# Antibody variants against polyribonucleotide nucleotidyltransferase

Target, polyribonucleotide nucleotidyltransferase from Pentapetalae (possibly a single domain): MSKCSPPPSKMLSKYAPLIHVMKVKPEKINLIIGSGGKKVKSIIEETGVEYIDTQDDGIVKITAKDQSSLEKSKAIISKLTMVPTVGDIYRERQRK

Starting antibody Fv, numbered sequentially along each chain: VH: QVQLQQSGAELVKPGASVKLSCKASGYTFTNYIMYWVKQRPGQGLEWIGEILPHDDDTNFNEKFKSKATLTVDKSSSTAYMQLSSLTSEDSAVYYCTRMPPNRYWGQGTLVTVSA VL: DIQMTQSPASLSVSVGETVTITCRASENIRNKLAWYQQKQGKSPQLLVYAASKLADGVPSRFSGSGSGTQYSLKINSLQSEDFGSYYCQHNKYSPPTFGGGTKLEIK

Backbone model:
Amino acid sequence: MSKCSPPPSKMLSKYAPLIHVMKVKPEKINLIIGSGGKKVKSIIEETGVEYIDTQDDGIVKITAKDQSSLEKSKAIISKLTMVPTVGDIYRERQRK
Amino acid sequence: QVQLQQSGAELVKPGASVKLSCKASGYTFTNYIMYWVKQRPGQGLEWIGEILPHDDDTNFNEKFKSKATLTVDKSSSTAYMQLSSLTSEDSAVYYCTRMPPNRYWGQGTLVTVSA
Amino acid sequence: DIQMTQSPASLSVSVGETVTITCRASENIRNKLAWYQQKQGKSPQLLVYAASKLADGVPSRFSGSGSGTQYSLKINSLQSEDFGSYYCQHNKYSPPTFGGGTKLEIK
């Protein structure tokens, strides 16, 4: 199942989560969260991302298990906040 | 700058309803969740519930779910809370406050329920 | 629901003393915690958010700390204007519950 042995720190593991960090206008953060957190929970359920962390300064961190779920969540958040989708994605080097 | 102006004090009888208002200015009303908070005399703060004006969605503390109704009028940037079937336990100061961070609070509305 | 246990319920202290107020959450709230000051007859005012970030205009003698389930507000060199009530609140999950409060009184 795994396609990679985990070599030194420059190689991405298929089991490491993808993390995308995006900045939205701080005034848009509540639109992502929704009343009772219902909007952000719906986004997680619909897209399959593992985790969405929001900060009141506009920073949003999306943790996903694969690129497809990550792109779906980015699209939804960008639409809610009217931020154009930007293709910059990076993976933190994490070992499971 | 950002202001939350609440309606004046209310003296009401048990069993009645009251509708409190919170007029917002200085920011984009539809983007921010509005909290409502209860404080009985000499007591702590209780979160009642919240509304997001963008989609009118609400969420409540279970304790208040049958007591409070939250609405907004986007055209006047005003949030409302209706309290129903009033009892002496509903006598309190009620605040509106903008989430988060809760930097901005209304001045409070005193509701006195008196037989 | 997350219970917030705040202690002590009251303190009687003198100007110039250092005070620590604590707040324990029943679950990990990942630093989604705020502290408020409320003076008698007034609305609450934000002191600290995100566990440790000072709100604009708050004197540096106030500081927040903690993580996980344990959080503290510290007031160094207490001033006469610092007497009043203090509340913690989490904003990790709905409902965003408050602690029971701490009344800070002059000795």

Every structure and outcome here comes from computation, and no affinity is measured.

## Around the target's Ser35 loop

The first variant puts tyrosine in place of heavy-chain Glu50, which hydrogen-bonds to target Ser35 and the Gly36 backbone, and lysine in place of heavy-chain Arg103, which has no steady contact. Affinity is predicted to fall sharply from the starting design, our incumbent. No reliable pose emerges; the ring may crowd the loop.

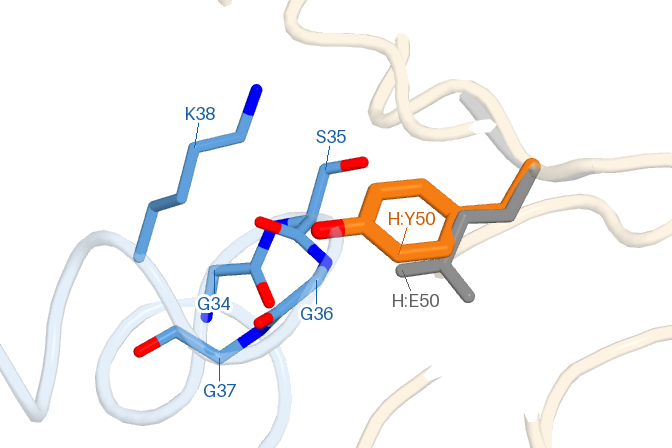
Heavy-chain Tyr50 overlaid on the earlier pose near target Ser35 and Gly36, with the old side chain gray, the new orange and the target blue. Here and below, any dashes link polar atoms that lie close in one sampled model; the text counts only contacts that most of the models share.

Next come aspartate in place of heavy-chain Glu50 and valine in place of heavy-chain Leu52, which rests against target Leu31. The model registers a large regression. Docking is uncertain, perhaps because the shorter side chains cannot reach their partners.

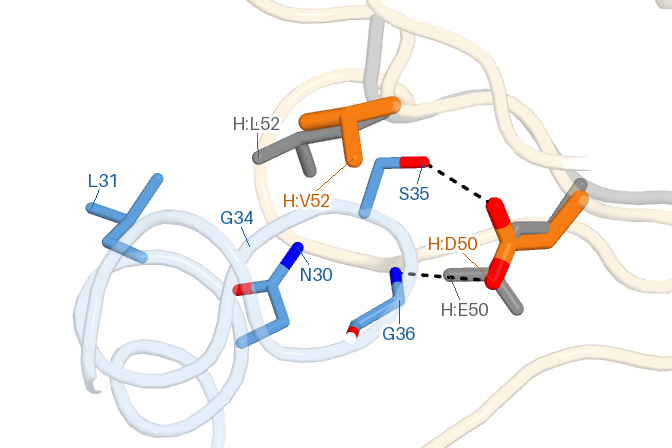
Heavy-chain Asp50 and Val52 near target Leu31, Ser35 and Gly36.

Arginine goes in place of heavy-chain Ile33, which lies against target Asn30 with a backbone hydrogen bond. Threonine goes in place of heavy-chain Asp57, which holds target Ser35 and salt-bridges Lys38. The predicted outcome is a heavy loss. The complex is unresolved; added bulk or the missing acid could be responsible.

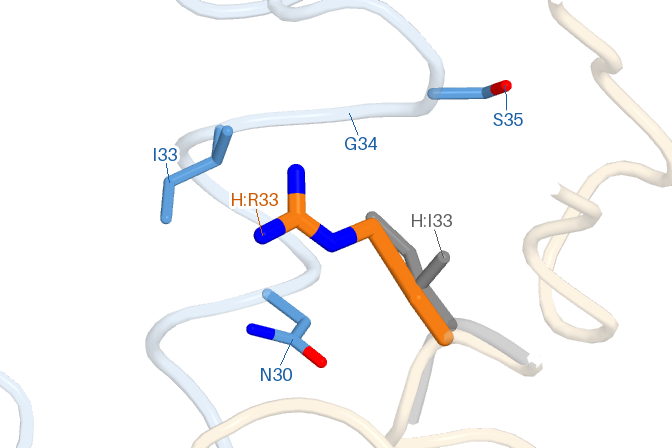
Heavy-chain Arg33 overlaid on the earlier pose near target Asn30 and Ser35.

This variant has glutamate in place of that same Asp57 and asparagine in place of light-chain Ser94, which touches target Gly36. Its modelled hold is looser than the incumbent's. Glu57 reaches target Lys38 without a salt bridge, Asn94 loses contact, and heavy-chain Leu52 leaves target Leu31. Despite new contacts elsewhere, keeping the charge seems insufficient.

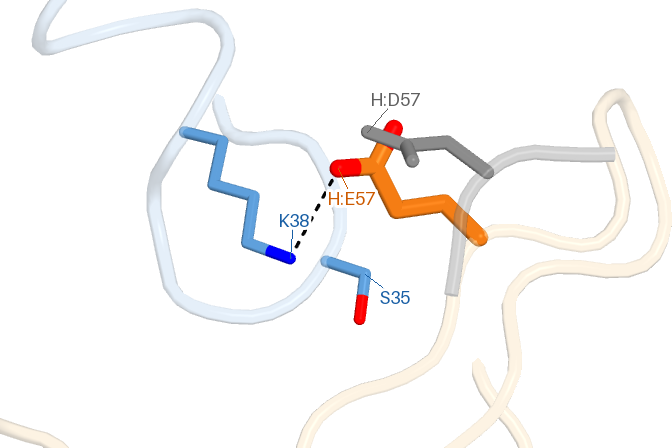
Heavy-chain Glu57 with target Ser35 and Lys38.

Threonine in place of heavy-chain Leu52, the partner of target Leu31, accompanies tyrosine in place of light-chain Lys92, which grazes target Tyr51. The predicted interface is much less stable. No placement is convincing; a small polar residue may cover Leu31 poorly.

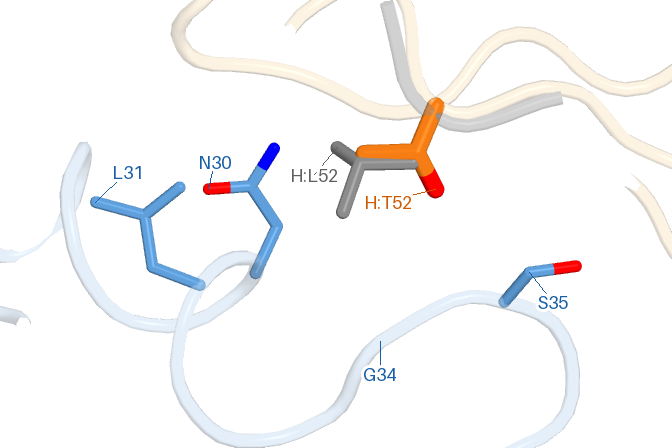
Heavy-chain Thr52 near target Leu31 and Ser35.

Methionine in place of heavy-chain Glu50, hydrogen-bonded to the target loop, is tried alone. It is likely a major setback. The model finds no dependable pose, suggesting that similar length cannot substitute for the carboxylate.

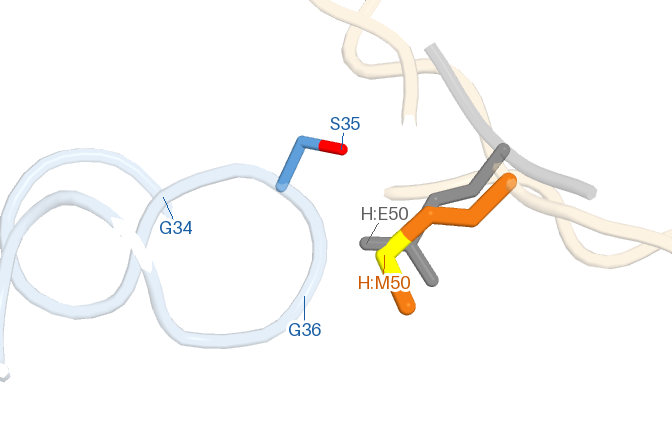
Heavy-chain Met50 near target Gly34, Ser35 and Gly36.

Glutamate goes in place of heavy-chain Asn59, which contacts target Ser35 and Gly36, and phenylalanine in place of light-chain Lys92, at the edge of target Tyr51. Affinity will probably increase, and this variant becomes the incumbent. Glu59 salt-bridges target Lys38, while Phe92 only brushes Tyr51. Target Ser35 gains a backbone hydrogen bond with heavy-chain Leu52 and loses its bond with Glu50. Charge pairing may help, but neither swap is isolated.

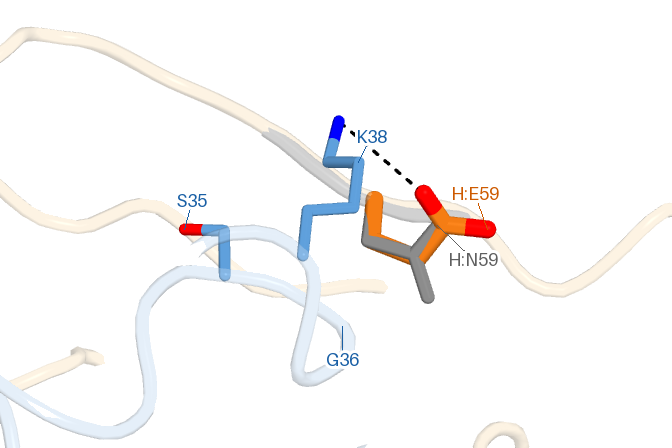
Heavy-chain Glu59 with target Ser35, Gly36 and Lys38, the old binder overlaid.

## The third loops of both chains

Leucine goes in place of both light-chain Phe92, near target Tyr51, and light-chain Ser94, against target Gly36. The prediction is a steep regression. The pose becomes doubtful, possibly because leucine is too large beside Gly36.

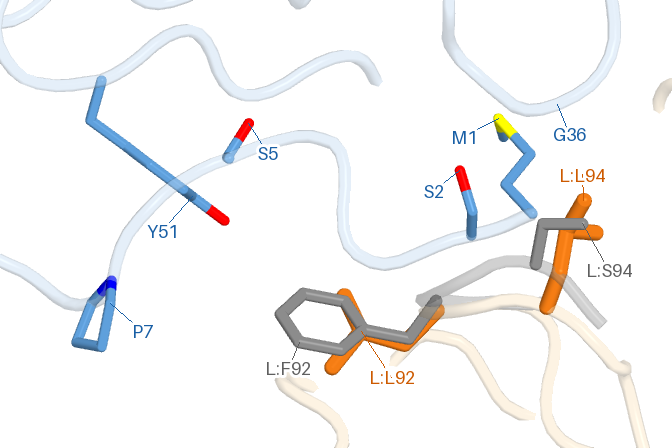
Light-chain Leu92 and Leu94 with target residues including Gly36 and Tyr51.

Tyrosine goes in place of heavy-chain Pro100, which scarcely reaches target Asp56. Computed engagement improves, and the swap is kept. Tyr100 lies against target Ile29, Ile33 and Asp56 and makes a backbone hydrogen bond with Asn30. The larger residue probably covers surface that proline leaves exposed.

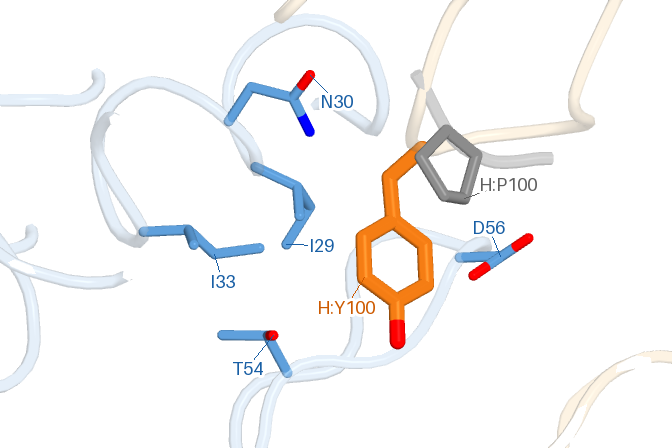
Heavy-chain Tyr100 with target Ile29, Asn30, Ile33 and Asp56.

Now glutamine in place of Tyr100, which holds those new contacts, joins histidine in place of light-chain Asn91, which has no steady partner. The predicted hold is firmer, and both swaps carry forward. Gln100 keeps only target Ile29 and Asp56, and His91 has no lasting contact, so the contacts do not explain the gain.

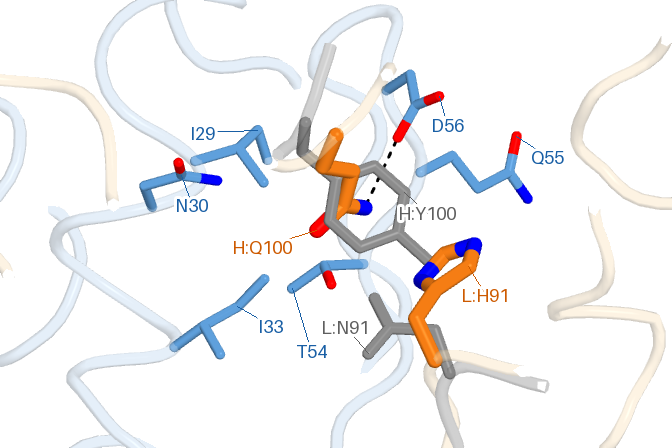
Heavy-chain Gln100 and light-chain His91 near target Ile29, Thr54 and Asp56.

## The target's Glu27 helix and Tyr51 strand

Serine goes in place of heavy-chain Tyr32, which leans on target Glu27, and phenylalanine in place of light-chain Arg30, which leans on target Tyr51. The interface is plausibly less stable in the model. Ser32 only skims target Glu27 and Asn30, Phe30 disengages, and heavy-chain Asn31 loses its hydrogen bond to the Glu27 backbone. New salt bridges to target Asp56 and Asp57 apparently do not compensate.

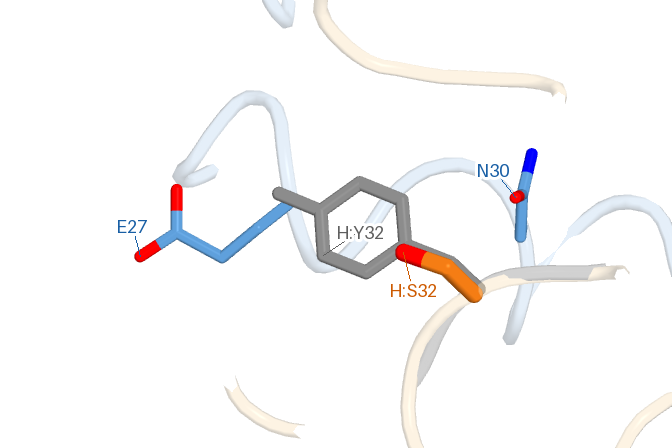
Heavy-chain Ser32 with target Glu27 and Asn30, the old binder overlaid.

Histidine goes in place of light-chain Lys32, which salt-bridges target Asp53 and hydrogen-bonds to the Thr54 backbone. Leucine goes in place of light-chain Phe92, by now settled against target Tyr51. The pair is a predicted setback. His32 hydrogen-bonds to both partners but lacks the salt bridge, and Leu92 hardly reaches Tyr51. Either loss could matter.

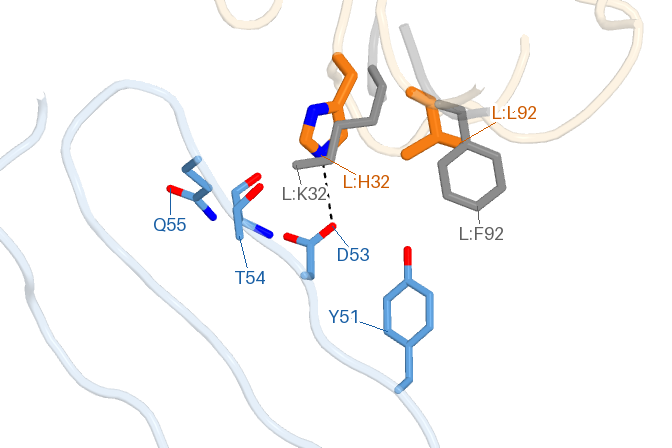
Light-chain His32 and Leu92 with target Tyr51, Asp53 and Thr54.

## The Ser35 loop and its flanks

Serine in place of heavy-chain Glu50, which contacts target Ser35 and Gly36, comes with tryptophan in place of light-chain Arg30, against target Tyr51. Affinity is expected to drop steeply. Ser50 hydrogen-bonds to both loop residues and Trp30 keeps Tyr51, but heavy-chain Asn31 and Leu52 lose their bonds to target Glu27 and Ser35. The fit may have shifted.

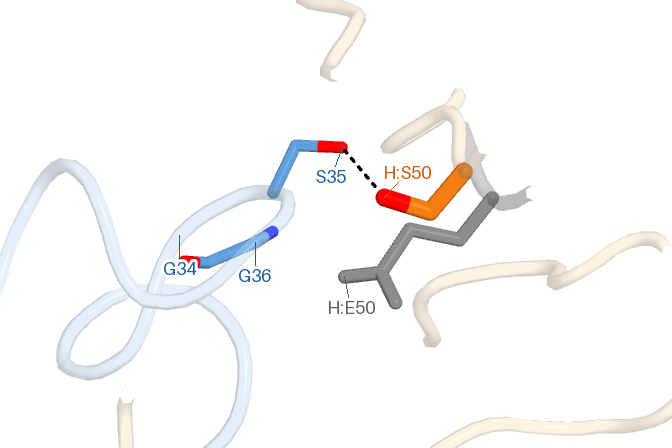
Heavy-chain Ser50 with target Gly34, Ser35 and Gly36.

Threonine goes in place of heavy-chain Tyr32, on target Glu27, and valine in place of heavy-chain Ile33, on target Asn30. The computed result is a large regression. Val33 preserves its contacts, but Thr32 only grazes the helix, and heavy-chain Leu52 loses target Leu31 and Ser35. Smaller side chains may support this edge less well.

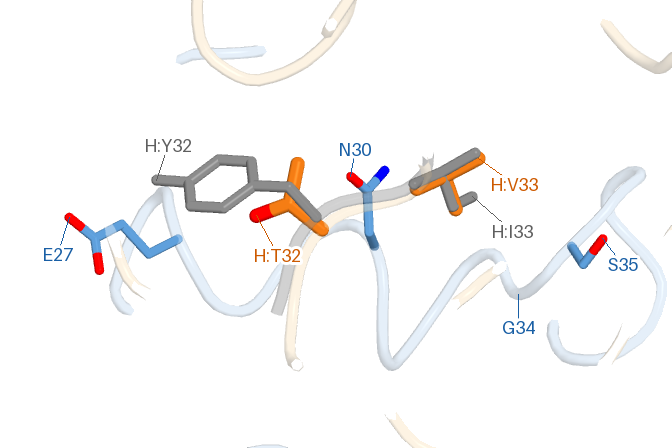
Heavy-chain Thr32 and Val33 with target Glu27 and Asn30.

Aspartate goes in place of heavy-chain Glu59, which touches target Ser35 and Gly36 and pairs with Lys38. Predicted engagement is about unchanged, and the incumbent stays. Asp59 keeps only Gly36, so this salt bridge appears dispensable, perhaps because heavy-chain Asp57 also pairs with Lys38.

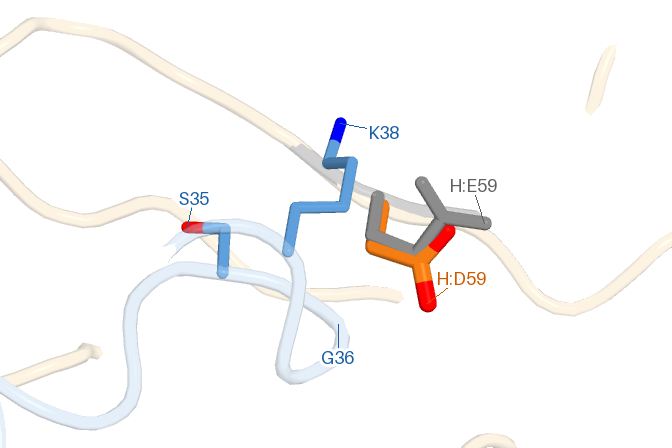
Heavy-chain Asp59 with target Ser35, Gly36 and Lys38.

Tyrosine in place of heavy-chain Ile33, against target Asn30, is combined with tryptophan in place of light-chain Arg30, against target Tyr51. The modelled hold is far looser. No trustworthy arrangement appears. Trp30 has docked before, which points tentatively to crowding at position 33.

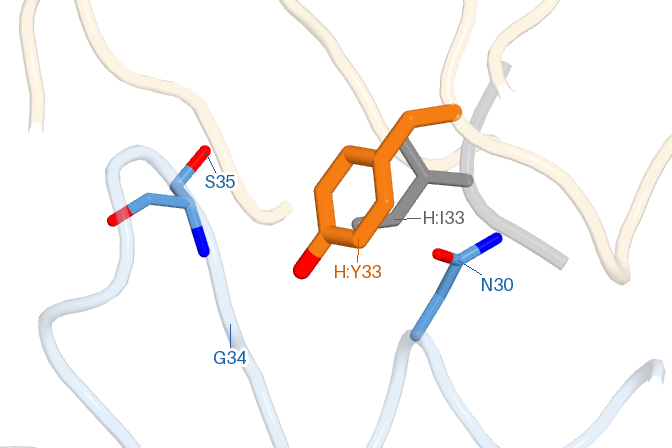
Heavy-chain Tyr33 near target Asn30, Gly34 and Ser35.

Serine again goes in place of heavy-chain Glu50 at the target loop, with histidine in place of heavy-chain Met99, which brushes target Asn30 and Ile33. The interface is predicted to be much less stable. Ser50 bonds to the loop and His99 skims Asn30, but heavy-chain Asn31 and Leu52 again lose their hydrogen bonds. The repetition suggests that serine disturbs the wider fit.

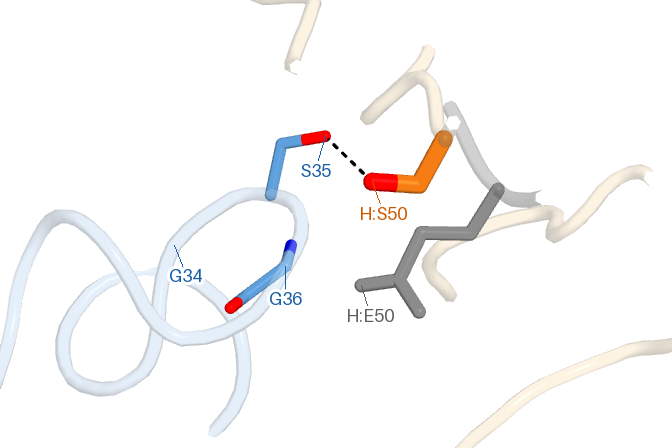
Heavy-chain Ser50 beside target Gly34, Ser35 and Gly36.

## Around the target's Asp53 and Asp56

Proline goes in place of heavy-chain Gln100, on target Ile29 and Asp56, and arginine in place of light-chain Lys32, bonded to target Asp53 and Thr54. This is likely a severe setback. The binding mode is uncertain. Earlier designs dock with Pro100, so the bulkier arginine may share the blame.

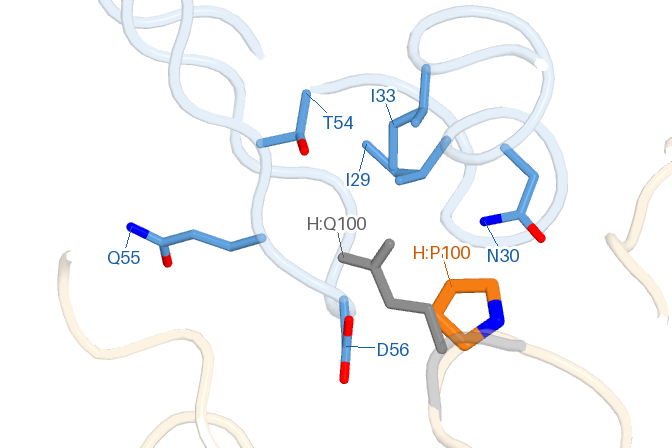
Heavy-chain Pro100 overlaid on the earlier pose near target Ile29 and Asp56.

## What the predictions favor

The best design carries heavy-chain Glu59 and Gln100 with light-chain His91 and Phe92. Its interface is modelled with confidence, and it is predicted to bind far better than the start.

Final sequences: VH: QVQLQQSGAELVKPGASVKLSCKASGYTFTNYIMYWVKQRPGQGLEWIGEILPHDDDTEFNEKFKSKATLTVDKSSSTAYMQLSSLTSEDSAVYYCTRMQPNRYWGQGTLVTVSA VL: DIQMTQSPASLSVSVGETVTITCRASENIRNKLAWYQQKQGKSPQLLVYAASKLADGVPSRFSGSGSGTQYSLKINSLQSEDFGSYYCQHHFYSPPTFGGGTKLEIK

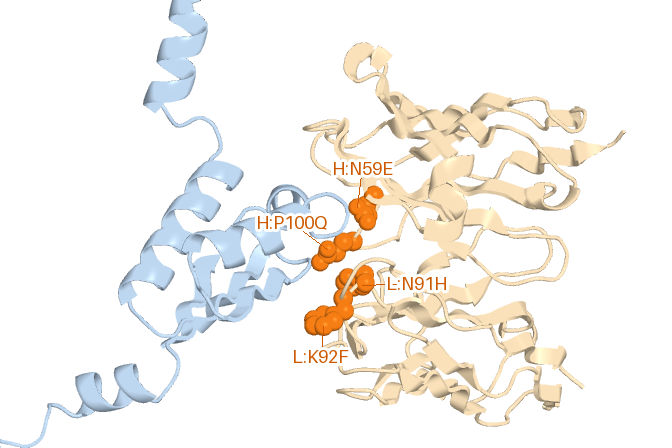
The final complex, target pale blue and binder pale orange, with changed side chains as orange spheres.

At the target's Ser35 loop and Lys38, the predictions favor heavy-chain Glu50 and Asp57, either acid at heavy-chain 59, and a small light-chain Ser94. Along target Glu27, Asn30 and Leu31, they favor aromatic Tyr32 and aliphatic Ile33 and Leu52 on the heavy chain. Heavy-chain 100 does best with a side chain reaching target Ile29 and Asp56, such as tyrosine or, alongside light-chain His91, glutamine. On the light chain, Lys32 supplies the charge for target Asp53, while Arg30 and Phe92 lie against target Tyr51.

The predictions argue against replacing heavy-chain Glu50, shrinking heavy-chain 32 or 52, and enlarging heavy-chain 33 or light-chain 94. Most of these preferences rest on paired swaps; only heavy-chain Met50, Tyr100 and Asp59 are tested alone.